The target was primosomal replication protein N from Aquisalimonas.

Target sequence: MGSDTQPPWPDNRLALTGQLLDDPQTRMTPAGVPVSRFTLEHESGQPEAGQHREVRFRIAVHARGQALQDVIGRLRAGSPVRVLGYLGRSGHRPEQHRLVVFARRIQPLTNETQGVE

Starting minibinder sequence: SEEELEEIKKEFEELYKELKALVIDIKALAKLMPDDEEVREKLEEAKEFLEKVERFKEEGKVLEIVEELAEFLDEIIPLFIVKWFEVPEEQQ

Modelled complex:
């Protein structure tokens, strides 16, 4: 790729694990494309300067497309997942500073996913 | 490699289908939100970009535009999802 028009800092990538707080909401668009959203609740323990910090937060996850819907359709409140995607905001006004995850991939996490045959 | 080139061409076809569907969806959204400047602006941008992508496809230059196409979709899809959920469900 010989293009020199690339942005100098394009990275906006994240991976989060958590559980769905509620069942996904899915709607169809006029083009027949599914769009979905759900809230992901993350909880982890993080080492921090010799201390153990509990980290807990909730964040909305948005998704568009059949490939993601094929996974999302199997999820319900309490389902554990890993979400890969990027951050954006849910509104256009500056006072609406709710960050959301726009999913690129969603991986269910189960005993089968974690080494069960 | 040849395998990588074929994978990129397959990616282009998937993204191109996605762009065409997105233009349909933004057109519908613009009818539901006629006074929303952001939706109107993004509709015009999407239509112009679709024309560019179709030119590149016809000229056999898909490898030259696939990354720009993916970046454009990443810019527009979030706006669509947010606005679509703002429209009352009974109007969808």
């Amino acid at each position: 790729m010989g293009s020199d028009t690339q942005p100098p800092w394009p990275d906006n990538r994240l991976a989060l694990t958590g559980q769905l707080l509620d069942d996904p909401q899915t709607r169809m668009t006029p083009a027949g494309v599914p769009v979905s959203r759900f809230t992901l609740e993350h909880e982890s323990g993080q080492p921090e300067a010799g201390q153990h910090r509990e980290v807990r937060f909730r964040i909305a996850v948005h998704a568009r497309g059949q490939a993601l819907q094929d996974v999302i359709g199997r999820l319900r409140a309490g389902s554990p997942v890993r979400v890969l995607g990027y951050l954006g905001r849910s509104g256009h006004r500056p006072e609406q500073h709710r960050l959301v995850v726009f999913a690129r991939r969603i991986q269910p996490l189960t005993n089968e996913t974690q080494g069960v045959e | 490699s040849e395998e990588e080139l074929e994978e990129i061409k397959k990616e282009f076809e998937e993204l191109y289908k996605e762009l065409k569907a997105l233009v349909i969806d933004i057109k519908a959204l613009a009818k539901l939100m006629p006074d929303d400047e952001e939706v109107r602006e993004k509709l015009e941008e999407a239509k112009e970009f679709l024309e560019k992508v179709e030119r590149f496809k016809e000229e056999g230059k898909v490898l030259e535009i696939v990354e720009e196409l993916a970046e454009f979709l990443d810019e527009i899809i979030p706006l669509f999802i947010v606005k679509w959920f703002e429209v009352p469900e009974e109007q969808q």

All structures and effects on binding described here were predicted by computer, and none was measured.

The first variant carried the binder swaps E38R and Q92R, and it was a poorer predicted binder than the starting design. On helix 2, the new R38 rested against target H92, while binder K83 lost its hydrogen bond to that histidine. In the binder's tail, Q92 had hydrogen-bonded to target R27, and arginine instead set one positive charge beside another. Repulsion was a plausible cost, though the two swaps were not tested separately.

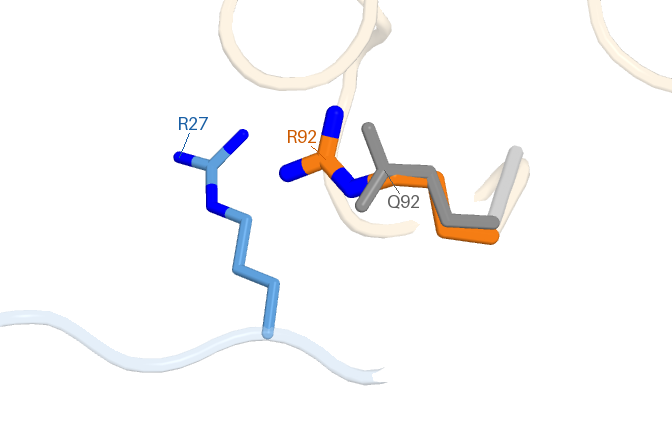
Binder swap Q92R beside target R27, with the old side chain in gray, the new one in orange and the target in blue. Throughout, dashed lines are the polar contacts of just the one model drawn; some don't hold up in repeat predictions, and the text doesn't count them.

V82I with V87I came out ahead of the starting design in the prediction. On helix 3, valine 82 had touched target S90, and isoleucine, one carbon larger, also reached target H62 and F102. Tail position 87 bonded to target R27 through its backbone both before and after. Fuller packing at 82 seemed the likelier explanation, but the result belonged to the pair. This variant became the current lead.

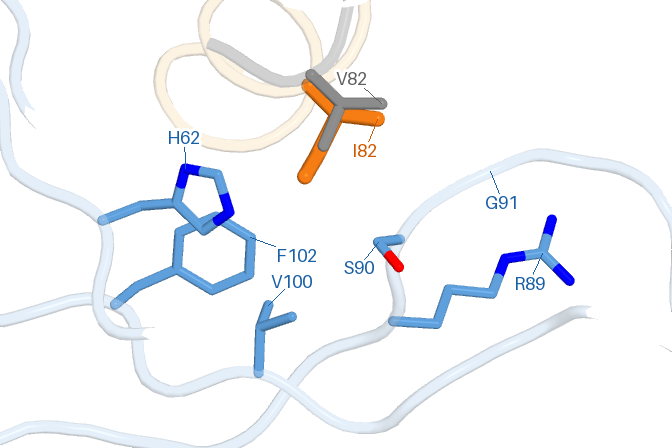
Binder swap V82I among target H62, S90 and F102.

F80Y scored below the current lead. Either ring at this helix 3 position lay against target T29, and binder I81 gained a contact with target V35, so the contacts did not explain the decline. The added hydroxyl may have shed water without finding a partner in return.

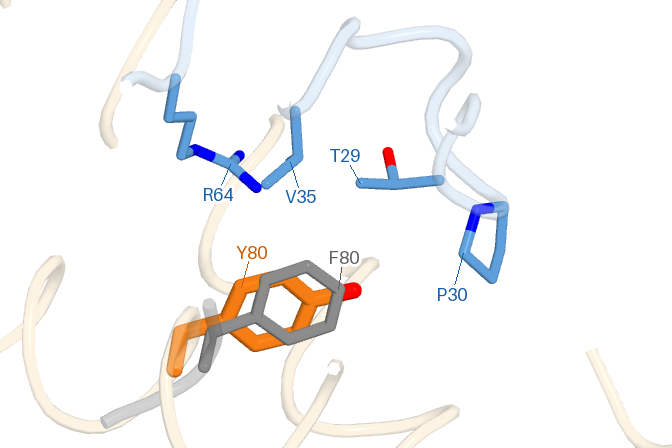
Binder swap F80Y near target T29, P30, V35 and R64.

W84F and F85Q, neighbors on helix 3, together gave a better predicted binder. Tryptophan 84 had lain over target T29 and P30, whereas the smaller phenylalanine settled against R27, T29 and V35 and hydrogen-bonded to R27 through its backbone. Glutamine 85 gave up much of the old ring's packing, but kept target R37 and also bonded to R27. Binder E89 gained a salt bridge to that same arginine, and binder F80 reached target R64. A closer fit around R27 may have outweighed the lost packing. Both swaps joined the current lead.

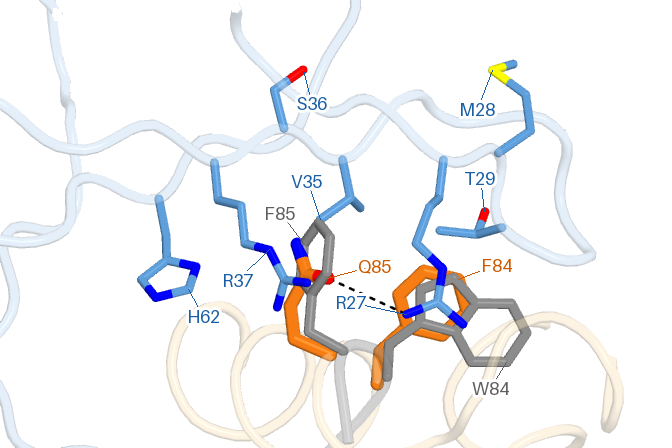
Binder swaps W84F and F85Q with target R27, T29, V35 and R37.

F84K combined with I87Q came out far behind in the prediction. The variant could not be placed reliably on the target, so its contacts were unknown. Lysine removed the ring that had covered target R27, T29 and V35, and would have brought a positive charge near R27. That was a reasonable suspect, although a share for the tail swap could not be excluded.

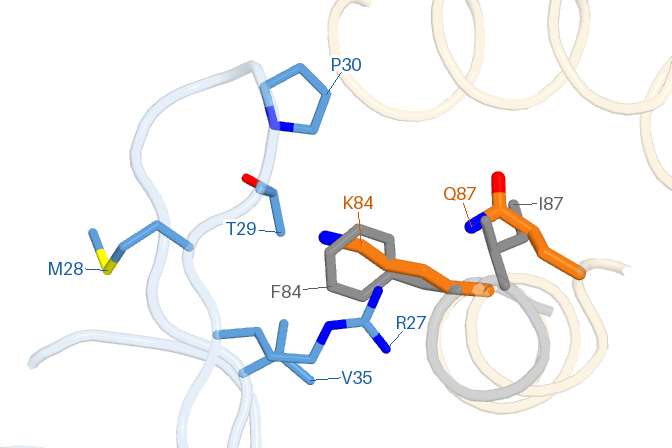
Binder swaps F84K and I87Q, overlaid on the earlier design's pose, near target R27, T29 and V35.

The pair L22P and E86K was expected to reduce affinity. Binder position 22 only grazed target R64 in either form, but proline lacks the backbone hydrogen that a helix needs and may have disturbed helix 1. On helix 3, E86 had hydrogen-bonded to target H92, while lysine merely brushed target S90. The salt bridges from binder D25 to target R64 and from binder D74 to target R104 also disappeared.

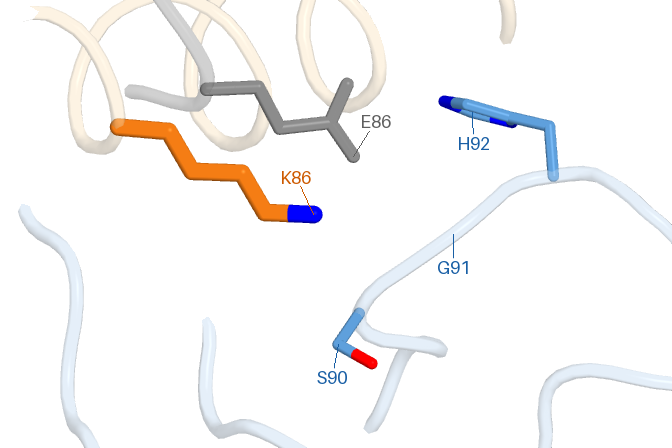
Binder swap E86K beside target S90, G91 and H92.

E86K was then paired with Q85F, and this variant scored below the current lead. Phenylalanine 85 spread over target R27, V35, S36 and R37 but could not make glutamine's hydrogen bond to R27. Lysine 86 lost the bond to target H92 and found no lasting partner. Its presence in two poorer variants cast suspicion on E86K, so this result did not rule out a ring at 85.

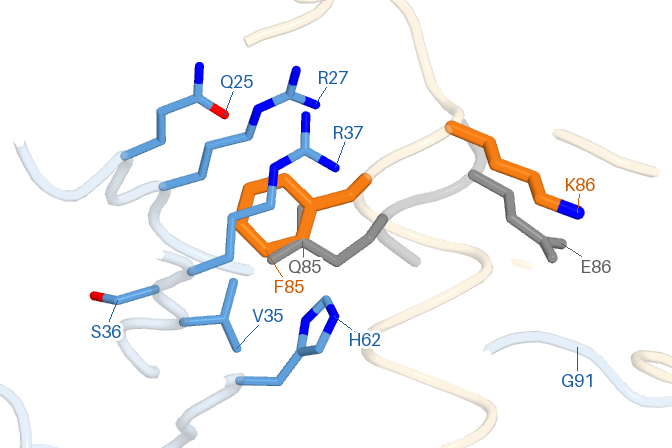
Binder swaps Q85F and E86K with target R27, V35, S36 and R37.

Together, D74K and E89Y were expected to hurt binding. On helix 3, D74 had formed a salt bridge with target R104 and a backbone hydrogen bond to target Y86. Lysine lost both and faced R104 with a like charge. In the tail, tyrosine 89 touched target Q25 and R27 but surrendered the salt bridge to R27. Each swap took an acid away from a target arginine, which probably cost more than the new packing returned.

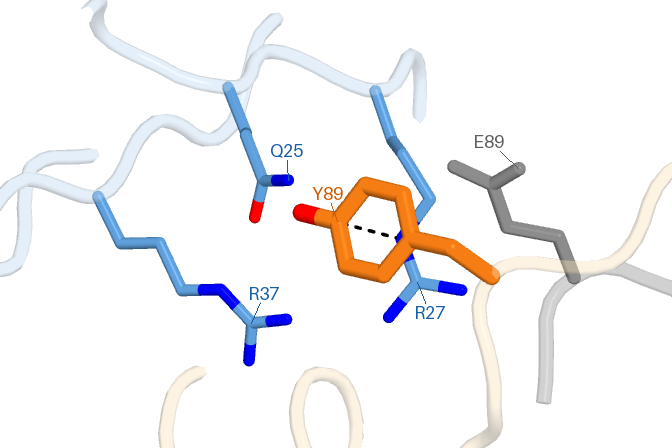
Binder swap E89Y near target Q25, R27 and R37.

F84W, which restored the original tryptophan, gave a poorer predicted binder. The larger ring left target R27, T29 and V35 and sat on P30 instead. Hydrogen bonds to target R27 from binder positions 84, 85 and 87 were all lost. Because this swap came alone, it showed that phenylalanine was favored here, perhaps because a compact ring let the end of helix 3 lie snugly along the target strand.

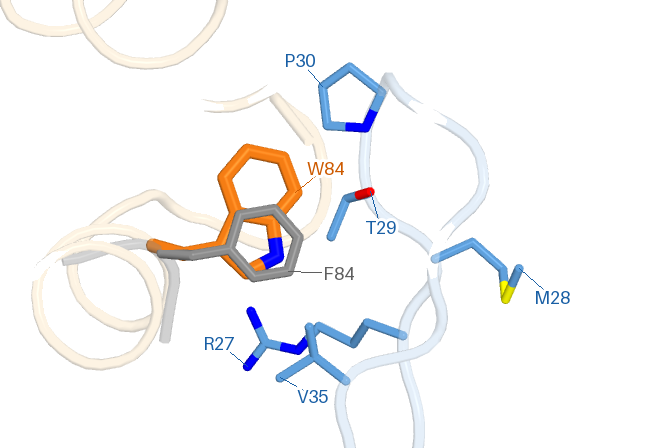
Binder swap F84W with target R27, T29, P30 and V35.

In the tail, P88W came out behind in the prediction. Proline had scarcely reached target R27, and tryptophan leaned directly on it. However, binder Q85 and the backbone of I87 stopped hydrogen-bonding to that arginine. The bulky ring, or the loss of proline's stiffness, may have unsettled its neighbors.

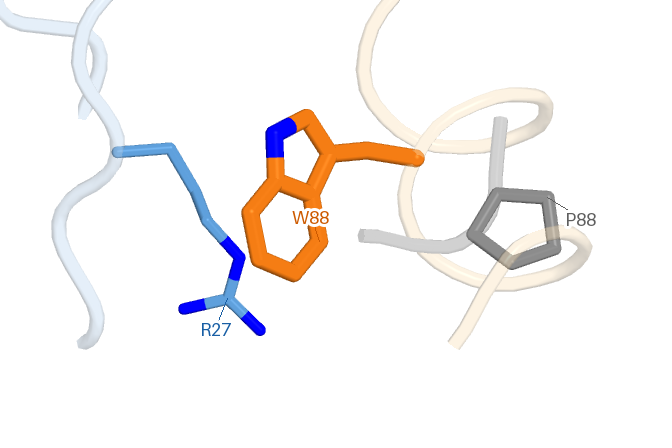
Binder swap P88W beside target R27.

F84Y was expected to reduce affinity. Tyrosine kept the contacts with target R27 and T29, touched P30 and added a hydrogen bond to the backbone of M28. It lost target V35, however, and binder Q85 lost its bond to R27. Like tryptophan, it had traded V35 for P30, suggesting that the seating of this ring mattered more than an extra polar contact.

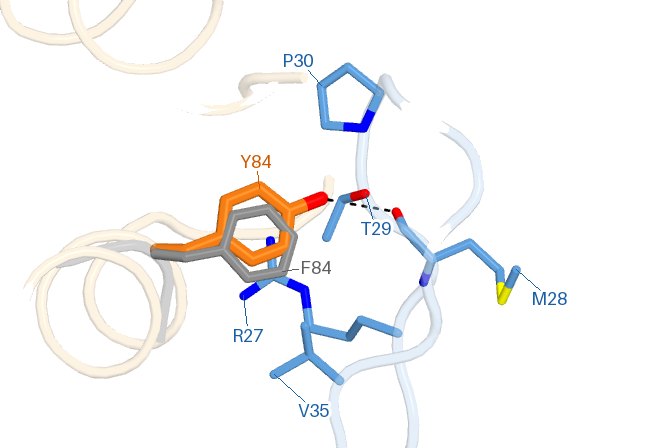
Binder swap F84Y among target R27, M28, T29, P30 and V35.

The variant with D25S and Q92T scored far below the current lead. On helix 1, serine 25 preserved aspartate's hydrogen bonds to target T29 and the A31 backbone, but lost the packing on those residues and the salt bridge to target R64. Binder E18 paired with R64 instead, evidently without making up the difference. Threonine 92 still bonded to target R27, although binder Q85 and E89 lost their polar links to it. The missing aspartate was the likelier cause, but it was not tested alone.

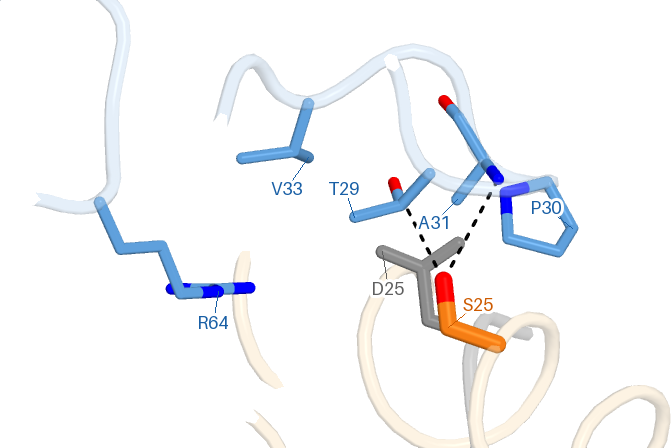
Binder swap D25S near target T29, A31 and R64.

Q85W was expected to enhance affinity. Glutamine had bonded to target R27 and touched R37, while tryptophan stretched across target Q25, R27, V35, S36, R37 and H62. A broad aromatic ring suits the flat charged ends and long carbon stems of arginines. That coverage apparently outweighed losing the polar links to R27 from binder positions 85, 89 and 92. The swap was carried into the current lead.

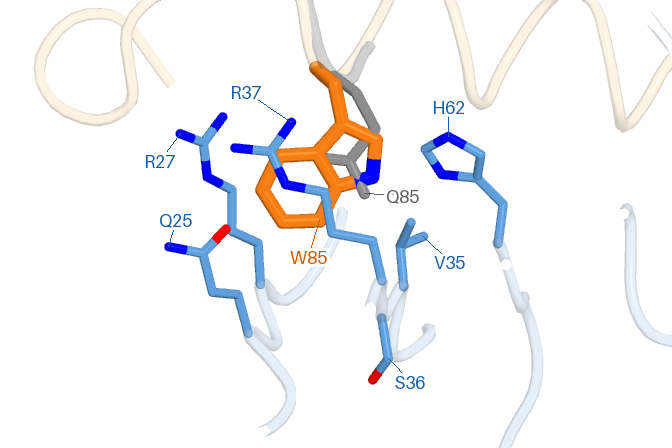
Binder swap Q85W with target Q25, R27, V35, S36, R37 and H62.

D25W plus I81Q made a much poorer predicted binder, with no trustworthy bound arrangement from which to read contacts. Binder D25 had linked target T29, A31 and R64, and I81 on helix 3 had nestled among target V35, H62, R64 and F102. One swap put bulk into a small polar site, and the other put a polar amide where a nonpolar side chain had fitted. Either could have disrupted the interface.

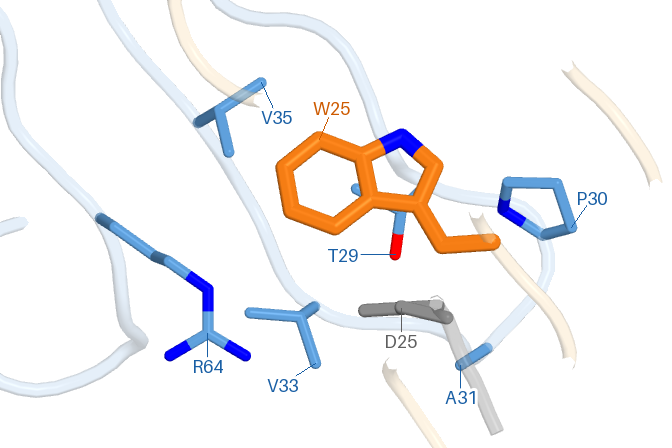
Binder swap D25W beside target T29, A31, V33 and R64.

With I82Y, the design came out behind in the prediction. Tyrosine kept target S90, but exchanged H62 and F102 for G91 and H92, and binder I81 lost its contact with target V35. The ring was perhaps too long for the space that isoleucine filled. This agreed with the earlier valine, which had also lacked the H62 and F102 contacts.

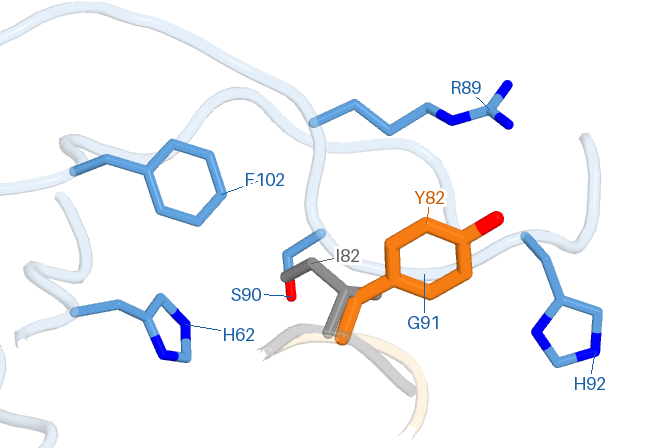
Binder swap I82Y among target H62, S90, G91, H92 and F102.

K83Q and W85Y, both on helix 3, were expected to hurt binding greatly. Lysine 83 had only skimmed target H92, while glutamine lay against it and made a hydrogen bond. Tyrosine 85 retained target R27, V35 and R37 and bonded to the V35 backbone, but no longer covered Q25, S36 or H62. The smaller ring was a plausible cause, though the paired swaps left this uncertain.

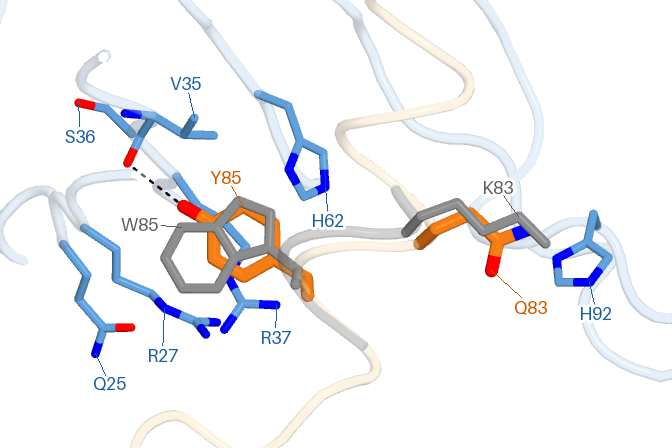
Binder swaps K83Q and W85Y with target R27, V35, R37, H62 and H92.

Another helix 3 pair, D74Y and I77D, scored far below the current lead. Tyrosine 74 rested on target Y86 and R104, without the former backbone hydrogen bond and salt bridge. Aspartate 77 replaced isoleucine's packing on target R64 with a salt bridge, and binder I81 slipped off target V35. Burying a charge means stripping away its water, so the new ion pair may have been a poor exchange for what was lost.

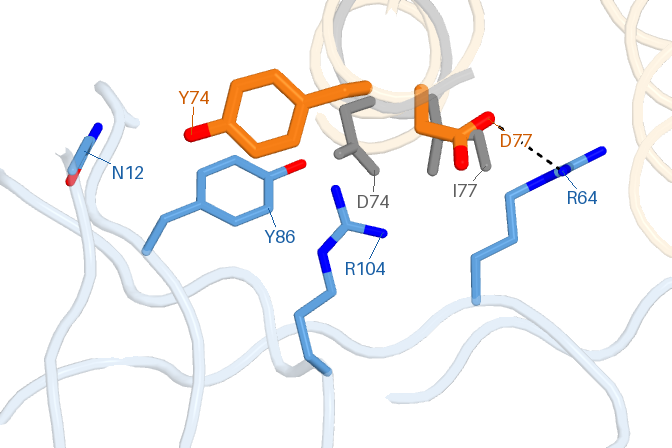
Binder swaps D74Y and I77D near target R64, Y86 and R104.

A21S with I87R was a poorer predicted binder. On helix 1, alanine 21 had sat at the fringe of target A31, V33 and R64, and serine formed a hydrogen bond to R64. Arginine 87 kept the backbone bond to target R27, while binder E86 bonded to the target G91 backbone and binder E89 regained its salt bridge with R27. These gains left the decline unexplained.

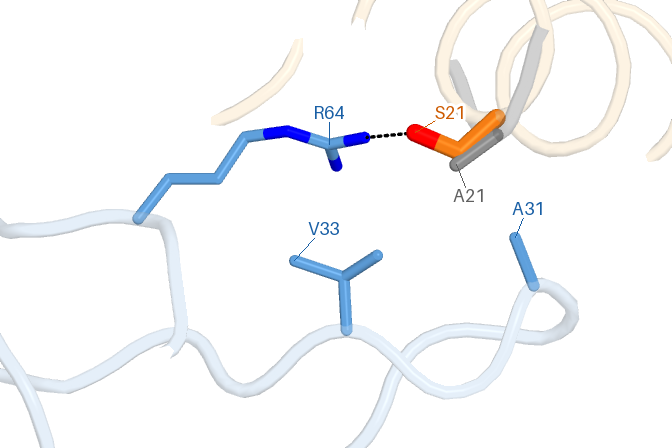
Binder swap A21S beside target A31, V33 and R64.

E71A came out about level in the prediction. Neither glutamate nor alanine at this helix 3 position made a persistent contact with the target, which fitted the lack of effect. The swap was not kept.

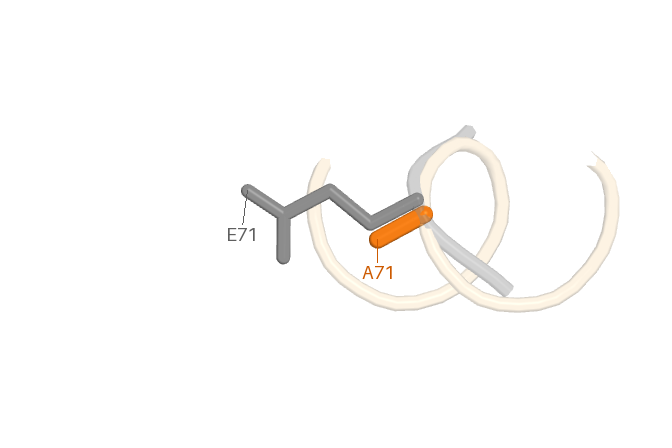
Binder swap E71A, with no target residue near enough to be drawn.

The best design overall carried V82I, W84F, F85W and V87I, with position 85 having passed through glutamine. It was a far better predicted binder than the starting design, and its interface was modelled with confidence.

Final minibinder sequence: SEEELEEIKKEFEELYKELKALVIDIKALAKLMPDDEEVREKLEEAKEFLEKVERFKEEGKVLEIVEELAEFLDEIIPLFIIKFWEIPEEQQ

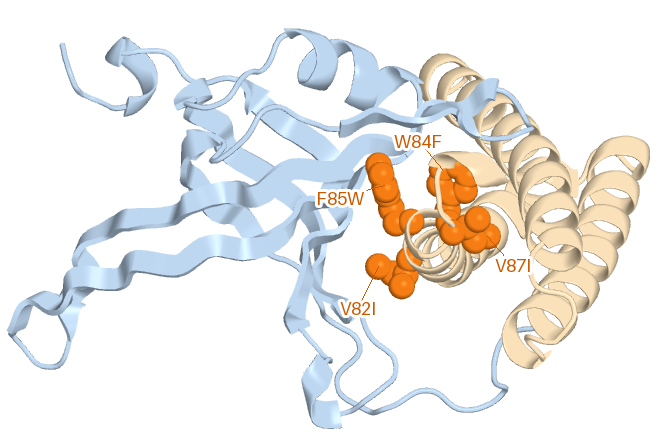
The whole final complex, with the target in pale blue, the binder in pale orange and the side chains that differ from the start as orange spheres.

The predictions favored a binder that laid a closely fitted nonpolar face of helix 3 across the target's strands. That meant isoleucines at 81 and 82 against target H62 and F102, phenylalanine at 84 against target R27, T29 and V35, and tryptophan at 85 spanning target R27, R37 and their neighbors. Binder I77, P78 and F80 extended this face, while I24 and A28 on helix 1 met target A31 and P30. Around it, the favored designs kept aspartates at 25 and 74 opposite target R64 and R104, and a tail whose backbone at 87 could bond to target R27.

The predictions disfavored tyrosine at binder positions 80, 82 and 84, and tryptophan at 84 or 88. Less directly, paired swaps argued against removing either aspartate, making 77 or 81 polar, shrinking the ring at 85, putting proline in helix 1, or placing positive charges near the target's arginines. Extra hydrogen bonds were seldom enough to improve predicted binding when they came at the expense of established packing.